Researcher: The surface our nanobody covers is a strand, with neighbouring loops and a helix, on the SOS cell division inhibitor SulA from Saccharophagus degradans.

Target sequence: MAAQLSLLAALPETKPSNAGITEIILSEFGDDQSAILLPMLAHLTNKCNDRWLTWIAPTGISKTLLQEYGFNLSRLRLIHPSKTIGKTGALLWDALANGCSHTVVCTAHDLTDQDCRQLESAAIQGNTRGLLLRNRQAQ

Starting nanobody: EVQLVESGGGLVQAGGSLRLSCVASGIDVKDDFLAWYRQPPGNERDWVATIYIRGTDYADSVKGRFTVSRDNAKNTLYLQMNSLEPEDTATYYCWDIFEDIWGQGTLVTVSS

Co-folded model of the target and the binder:
Amino acid sequence: MAAQLSLLAALPETKPSNAGITEIILSEFGDDQSAILLPMLAHLTNKCNDRWLTWIAPTGISKTLLQEYGFNLSRLRLIHPSKTIGKTGALLWDALANGCSHTVVCTAHDLTDQDCRQLESAAIQGNTRGLLLRNRQAQ
Amino acid sequence: EVQLVESGGGLVQAGGSLRLSCVASGIDVKDDFLAWYRQPPGNERDWVATIYIRGTDYADSVKGRFTVSRDNAKNTLYLQMNSLEPEDTATYYCWDIFEDIWGQGTLVTVSS
Repeated sequence: MAAQLSLLAALPETKPSNAGITEIILSEFGDDQSAILLPMLAHLTNKCNDRWLTWIAPTGISKTLLQEYGFNLSRLRLIHPSKTIGKTGALLWDALANGCSHTVVCTAHDLTDQDCRQLESAAIQGNTRGLLLRNRQAQ
Repeated sequence: EVQLVESGGGLVQAGGSLRLSCVASGIDVKDDFLAWYRQPPGNERDWVATIYIRGTDYADSVKGRFTVSRDNAKNTLYLQMNSLEPEDTATYYCWDIFEDIWGQGTLVTVSS
């Protein structure tokens, strides 16, 4: 009877002390992502109160929506890449490495194997869990 | 309706200081995420600083010289700019991250 939670069952258990990169693959952006991702992130803002939950380049959110899901906004940071610089990877690296966040969430771009190794190293350096969001259908 | 109105820009000599203001309406600055951006002449907007409910972030180029703060009673965001350099010349904008609303901007010119 766990078949309907197969997406969540594929996710590793998230602990504030578990450093490293975890990819989260969602069946579709939109309804399913909001029904699964937002409750999980809201929980993390409420259970991990010694450091930030940092979300880089968030989409499809509003203050009202986050409050409805029960986010602790005092523990949330939203980072938007500069349109001038547009270096999401560099922002992600710094957020993972600097030790200020227990969790960093970012929609994944095309990342090379070298990018992933650098991000994993950054996550270990900062003792940070990185959550890279991918939509299997969006490629 | 959310509105952001910047003010405080002007001409200042290198090494000088200036404080920019961004008066908000339609939101409470204490409960929102706000940022300062700047657009140098002929260039794209660059991020300067962000203030969250708890905490701030700064671009490397302004760390130690600029301070973002807010006055909740006046519903106003501030950018204190010290040790100004000619490279700081730009139109400065405040931005409400959640509402995706920009102010009109205020021009800062730093002369040598």

Modeller: Every structure and binding effect here is computed, not measured. Numbering is sequential along each chain, not by an antibody scheme. Mutations are always in the binder, and each mutant is made from the best design so far, the incumbent.

Researcher: In CDR1, D32 grazes target K63 and F33 rests on target L76, R77 and L78. In CDR2, I53 meets target L73 and S74. True or false: D32→K + F33→D + I53→R would favor binding.

Modeller: False; it is predicted to disfavor binding strongly, with no reliable pose. Putting charges beside leucines may be costly, but the mutations' effects cannot be separated.

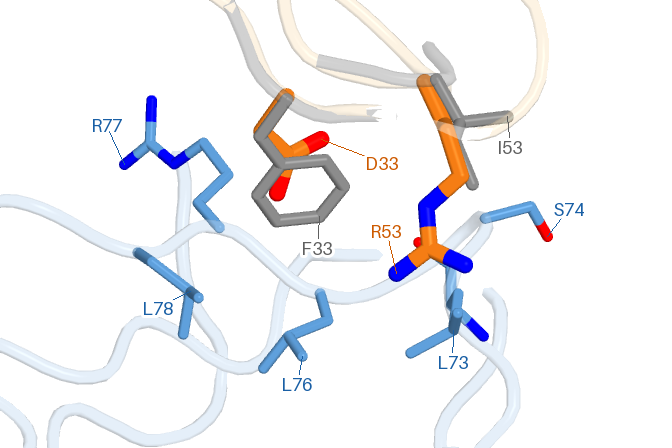
F33→D and I53→R overlaid on the incumbent's pose near target L73, S74 and L76 to L78, with old side chains gray, new ones orange and target residues blue. Only one of the repeated predictions is pictured each time, with dashes for its possible hydrogen bonds; the description keeps to bonds found in a majority of the models.

Researcher: Should F33→Y, on that same L76 to L78 stretch of the target, be avoided?

Modeller: Yes, predicted binding drops sharply, and no convincing complex forms. Tyrosine adds only a hydroxyl, so the site may lack room or a partner for it.

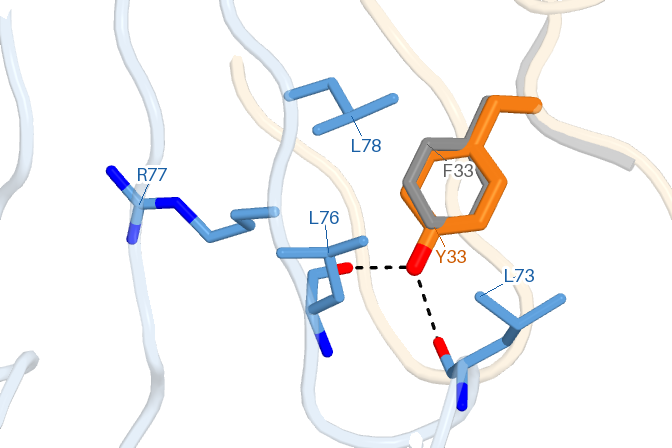
F33→Y beside target L73, L76, R77 and L78.

Researcher: Binder Y52 lies against target R77 and L78, hydrogen-bonding to L78's backbone. F98, in CDR3, contacts target S62, K63, L66 and L78. How would Y52→L + I53→M + F98→Q change the interaction?

Modeller: It would be much weaker in the model, with uncertain placement. Removing both aromatic rings and tyrosine's hydroxyl could explain that, though no mutation is isolated.

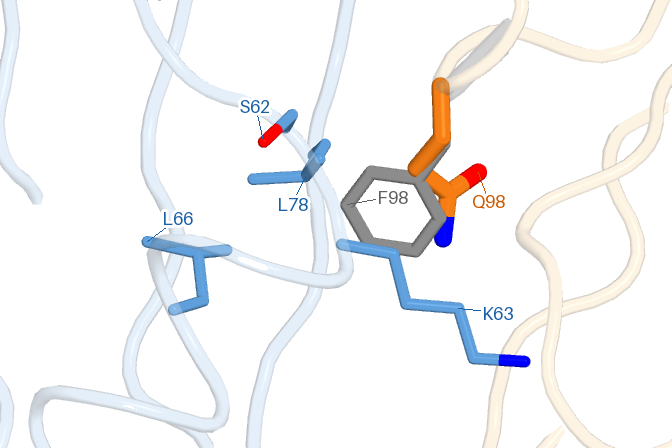
F98→Q overlaid on the incumbent's pose near target S62, K63, L66 and L78.

Researcher: Back at the target's L76 to L78, does the F33→L mutant bind less or more avidly than the incumbent?

Modeller: Far less avidly, by prediction, and without a trustworthy pose. Taken with tyrosine, this suggests the site needs phenylalanine's flat, nonpolar ring rather than just any hydrophobic group.

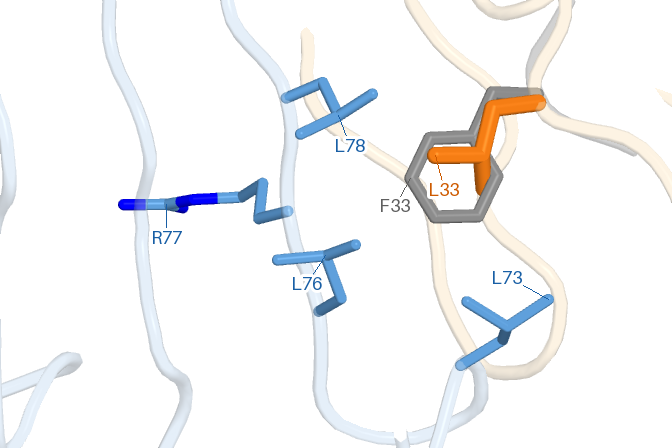
F33→L beside target L73, L76, R77 and L78.

Researcher: Binder R54 lies on target W52 and S74, near R75, and G55 brushes that tryptophan. I97 contacts target L78 and H80. Tell me what R54→L + G55→P + I97→V does to affinity.

Modeller: It lowers predicted affinity greatly, leaving the pose unresolved. Proline may distort CDR2, or the shorter valine may loosen the packing.

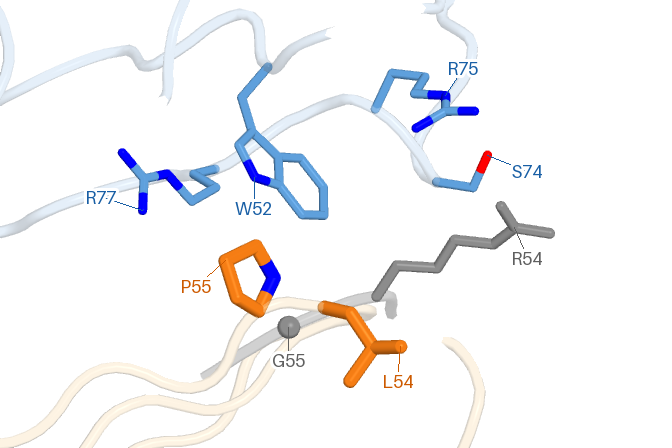
R54→L and G55→P overlaid on the incumbent's pose near target W52, S74, R75 and R77.

Researcher: F33 and F98 share target L78, while G55 skims target W52. True or false: F33→L + G55→Y + F98→L would favor binding.

Modeller: False; modelled binding is far poorer, with no dependable pose. F33→L does that alone, so we learn little about the other mutations.

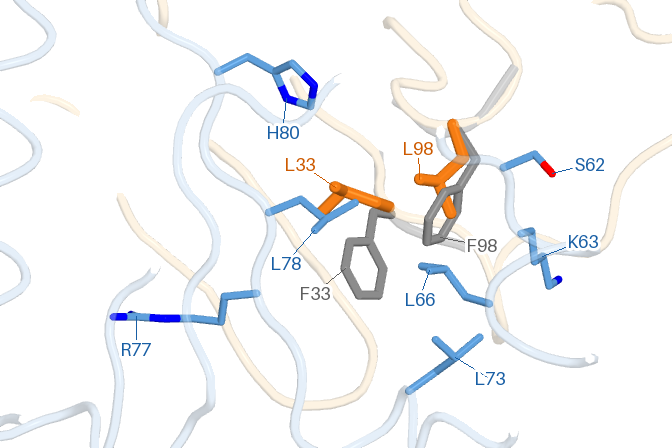
F98→L and F33→L overlaid on the incumbent's pose near target K63, L66, R77 and L78.

Researcher: Should F98→I, against target S62, K63, L66 and L78, be avoided?

Modeller: Yes, expected binding falls steeply and the nanobody finds no clear seat. Branched isoleucine probably cannot span the gap between helix and strand as the ring does.

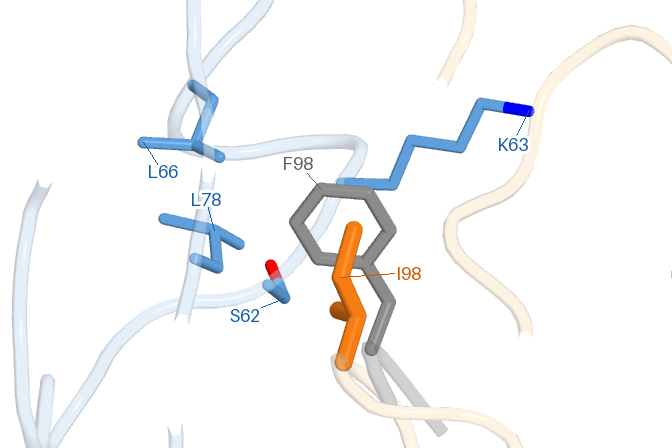
F98→I beside target S62, K63, L66 and L78.

Researcher: How would R54→D change the interaction, where the arginine touches target W52 and S74 close to R75?

Modeller: It is predicted to strengthen it, and this mutant becomes the incumbent. D54 forms a salt bridge with R75, likely turning repulsion into attraction. In the framework, E44 and D46 now touch target K83, and D46 hydrogen-bonds to target S82, while I97 loses target H80.

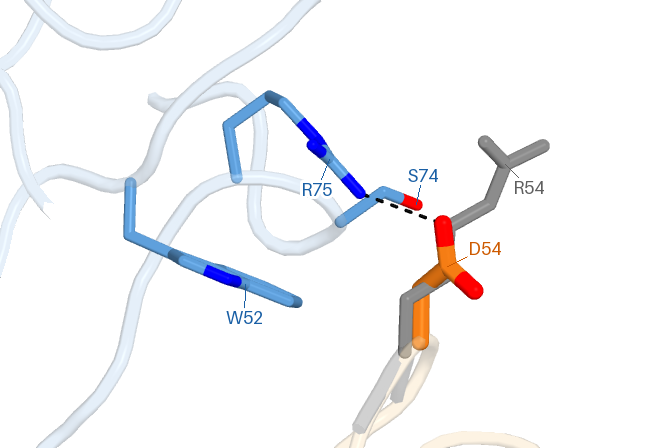
R54→D beside target W52, S74 and R75.

Researcher: Binder D57 has a salt bridge with target R77. Does the D57→Q mutant bind less or more avidly?

Modeller: Much less avidly in the prediction. Q57 only grazes target R77 and I79. Binder D46 loses its hold on target S82, K83 and T84 and pairs with K87 instead, and binder Y37 bonds to target H80's backbone. These gains apparently cannot replace the lost contacts, suggesting that R77 needs a charged partner.

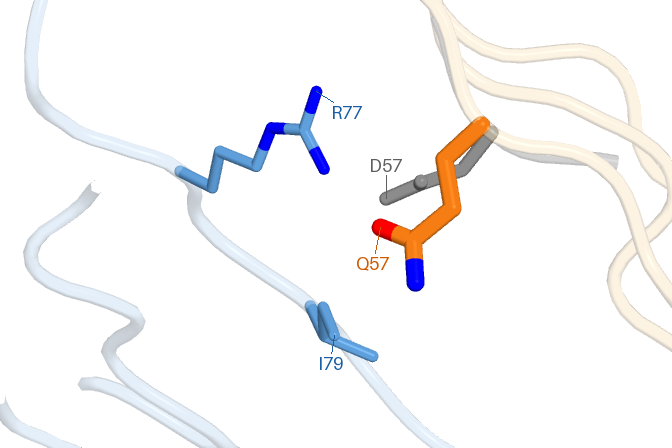
D57→Q beside target R77 and I79.

Researcher: Binder D31's backbone hydrogen-bonds to target K63, which F98 also touches, and I53 sits on target L73 and S74. Tell me what D31→F + I53→H + F98→E does to affinity.

Modeller: It lowers computed affinity markedly, with no credible pose. Glutamate beside the target's leucines is a plausible cause, but the other mutations may contribute.

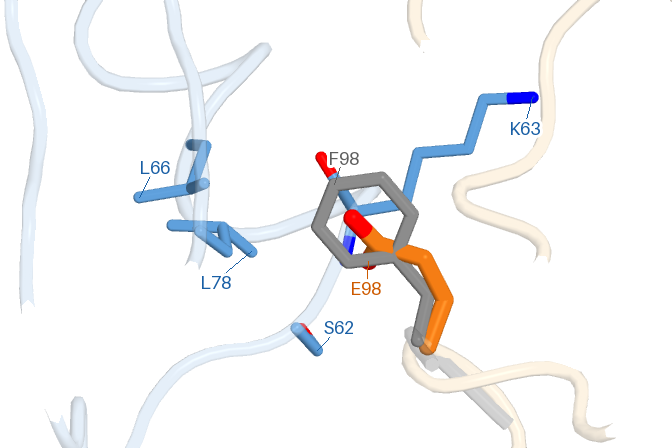
F98→E overlaid on the incumbent's pose near target S62, K63, L66 and L78.

Researcher: D31 and F98 meet target K63, and D57 pairs with target R77. True or false: D31→I + D57→N + F98→L would favor binding.

Modeller: False; the prediction is far worse and the placement unreliable. Losing both the charge at 57 and the ring at 98 probably matters, given the single mutants there.

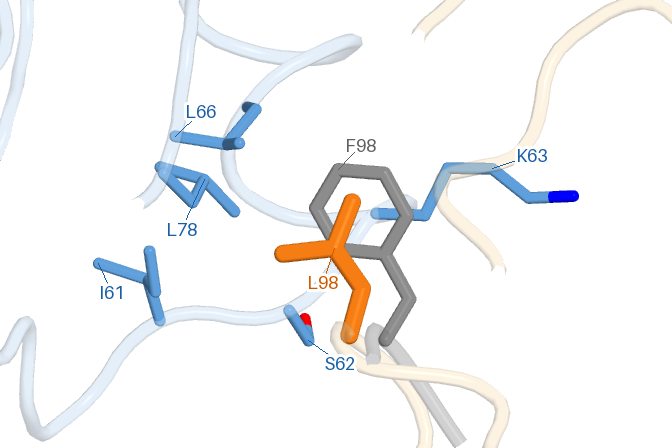
F98→L beside target I61, S62, K63, L66 and L78.

Researcher: Binder Y52 bonds to target L78's backbone, A59 brushes target T84, and F98 lies between the target's helix and strand. Should Y52→F + A59→D + F98→Y be avoided?

Modeller: Yes, predicted binding drops heavily, without a settled pose. Both rings survive, so removing one hydroxyl or adding another may matter, as may the new charge.

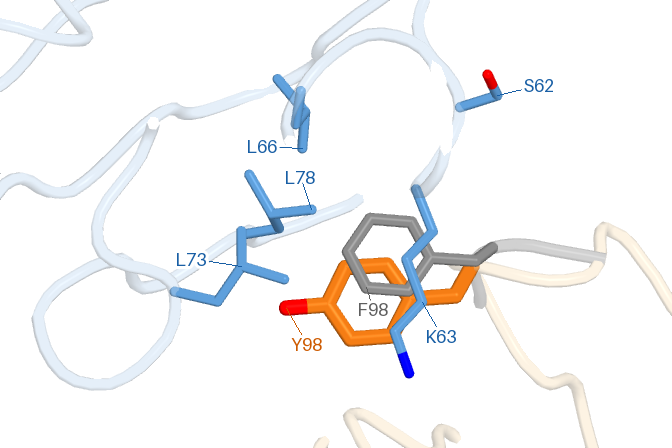
F98→Y beside target S62, K63, L66, L73 and L78.

Researcher: Binder D28 and V29 in CDR1 and D100 in CDR3 make no steady target contact. How would D28→T + V29→I + D100→Q change the interaction?

Modeller: It would strengthen the modelled interaction, and these mutations join R54→D in the incumbent. T28's backbone takes over from D31 in bonding to target K63, Q100 brushes target P58 and H80, and I29 still makes no lasting contact. Binder W47 gains packing on target T84 and I97 on target L78, while binder Y52 loses its packing on L78. The loops may settle better, but no single mutation can take the credit.

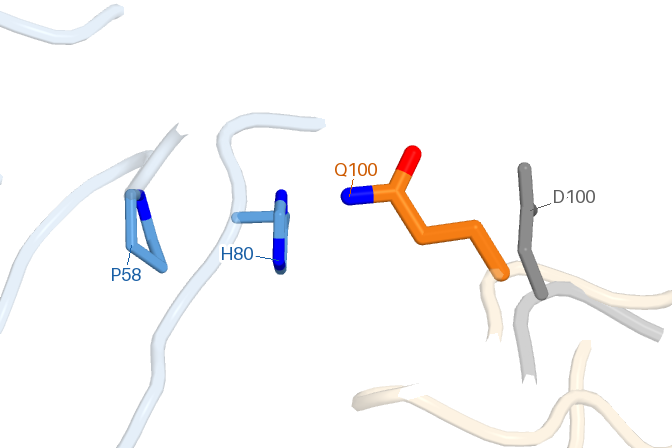
D100→Q beside target P58 and H80.

Researcher: D57 pairs with target R77, Y58 has no consistent contact, and I97 rests on target L78. Does the D57→Q + Y58→P + I97→D mutant bind less or more avidly?

Modeller: Far less avidly, the model predicts. Q57 merely skims target R77 and I79, P58 stays clear of the target, and binder D46 loses target S82 and K83. D97 touches L78 and hydrogen-bonds to target H80, and binder D32 pairs with target K63. The missing R77 salt bridge probably outweighs those gains.

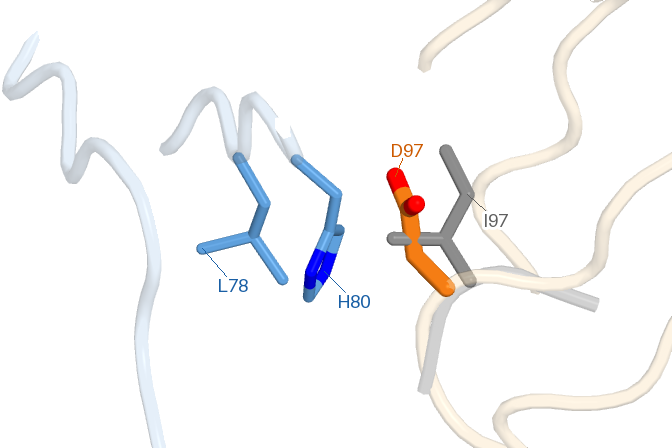
I97→D beside target L78 and H80.

Researcher: F33 now touches target L76 and L78, F98 touches target S62, K63 and L78, and D57 holds target R77. Tell me what F33→R + D57→G + F98→L does to affinity.

Modeller: It lowers expected affinity drastically, and no firm pose emerges. Each position has proved sensitive alone, so all may contribute.

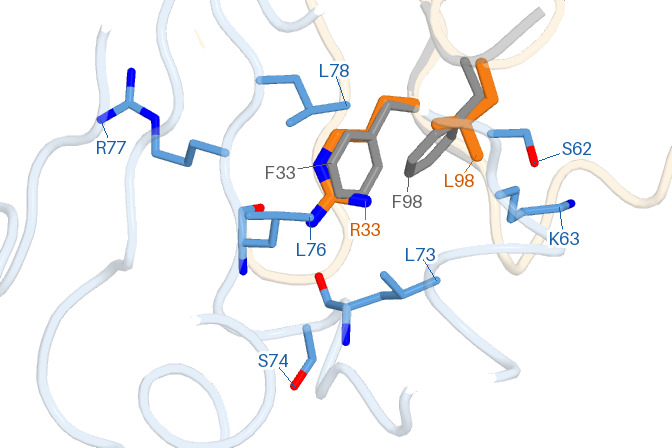
F98→L and F33→R overlaid on the incumbent's pose near target K63, L76, R77 and L78.

Researcher: Binder Y52 meets target R77 and L78's backbone, I53 covers target L73 and S74, and D54 pairs with target R75. True or false: Y52→F + I53→T + D54→F would favor binding.

Modeller: False; predicted binding is much worse and the pose doubtful. CDR2 gives up a hydroxyl, some nonpolar surface and a charge together, and any of them could matter.

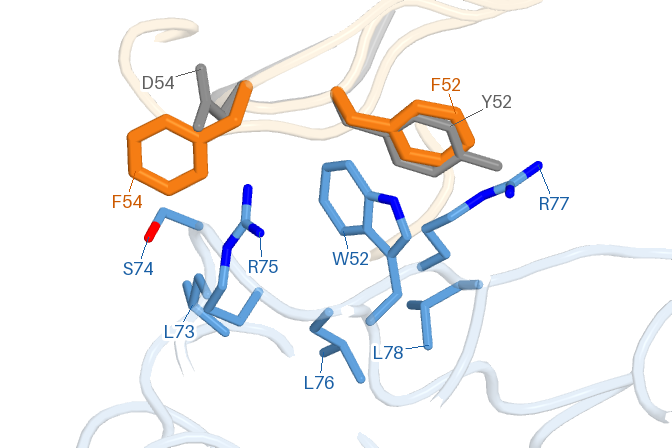
Y52→F and D54→F overlaid on the incumbent's pose near target W52, R75, R77 and L78.

Researcher: D32 grazes target K63, and I97 and F98 both lean on target L78. Should D32→G + I97→T + F98→Y be avoided?

Modeller: Yes, computed binding drops a long way, with no secure pose. New hydroxyls around L78 may be unwelcome, or glycine may loosen CDR1.

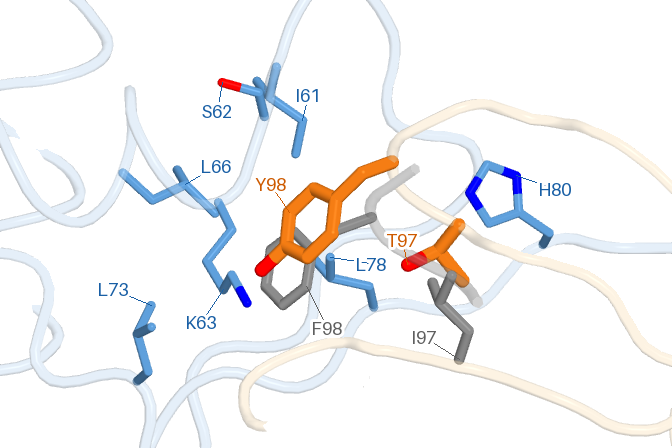
F98→Y and I97→T beside target S62, K63, L66, L78 and H80.

Researcher: Which design is best overall?

Modeller: The one carrying D28→T + V29→I + R54→D + D100→Q. It is predicted to bind far better than the start, though its interface is only moderately certain.

Final nanobody: EVQLVESGGGLVQAGGSLRLSCVASGITIKDDFLAWYRQPPGNERDWVATIYIDGTDYADSVKGRFTVSRDNAKNTLYLQMNSLEPEDTATYYCWDIFEQIWGQGTLVTVSS

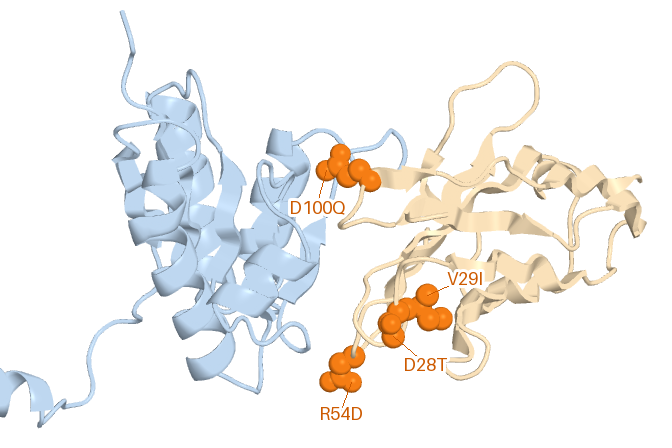
The final complex, with the target pale blue, the binder pale orange and side chains that differ from the start as orange spheres.

Researcher: What does this target want from a binder?

Modeller: The predictions favor phenylalanines at binder positions 33 and 98 around target L78, and aspartates at 54 and 57 facing target R75 and R77. Single mutants support those positions most directly.

They also favor keeping binder Y52 against the strand, I53 on target L73 and I97 on target L78, although these change only in combinations. Binder W95 on target H80, and framework E44, D46 and W47 along the target's S82 to I85 loop, extend the interface but are untested.

They disfavor a positive charge facing R75, a neutral partner for R77, an aliphatic replacement for either phenylalanine, and even an added hydroxyl at binder position 33.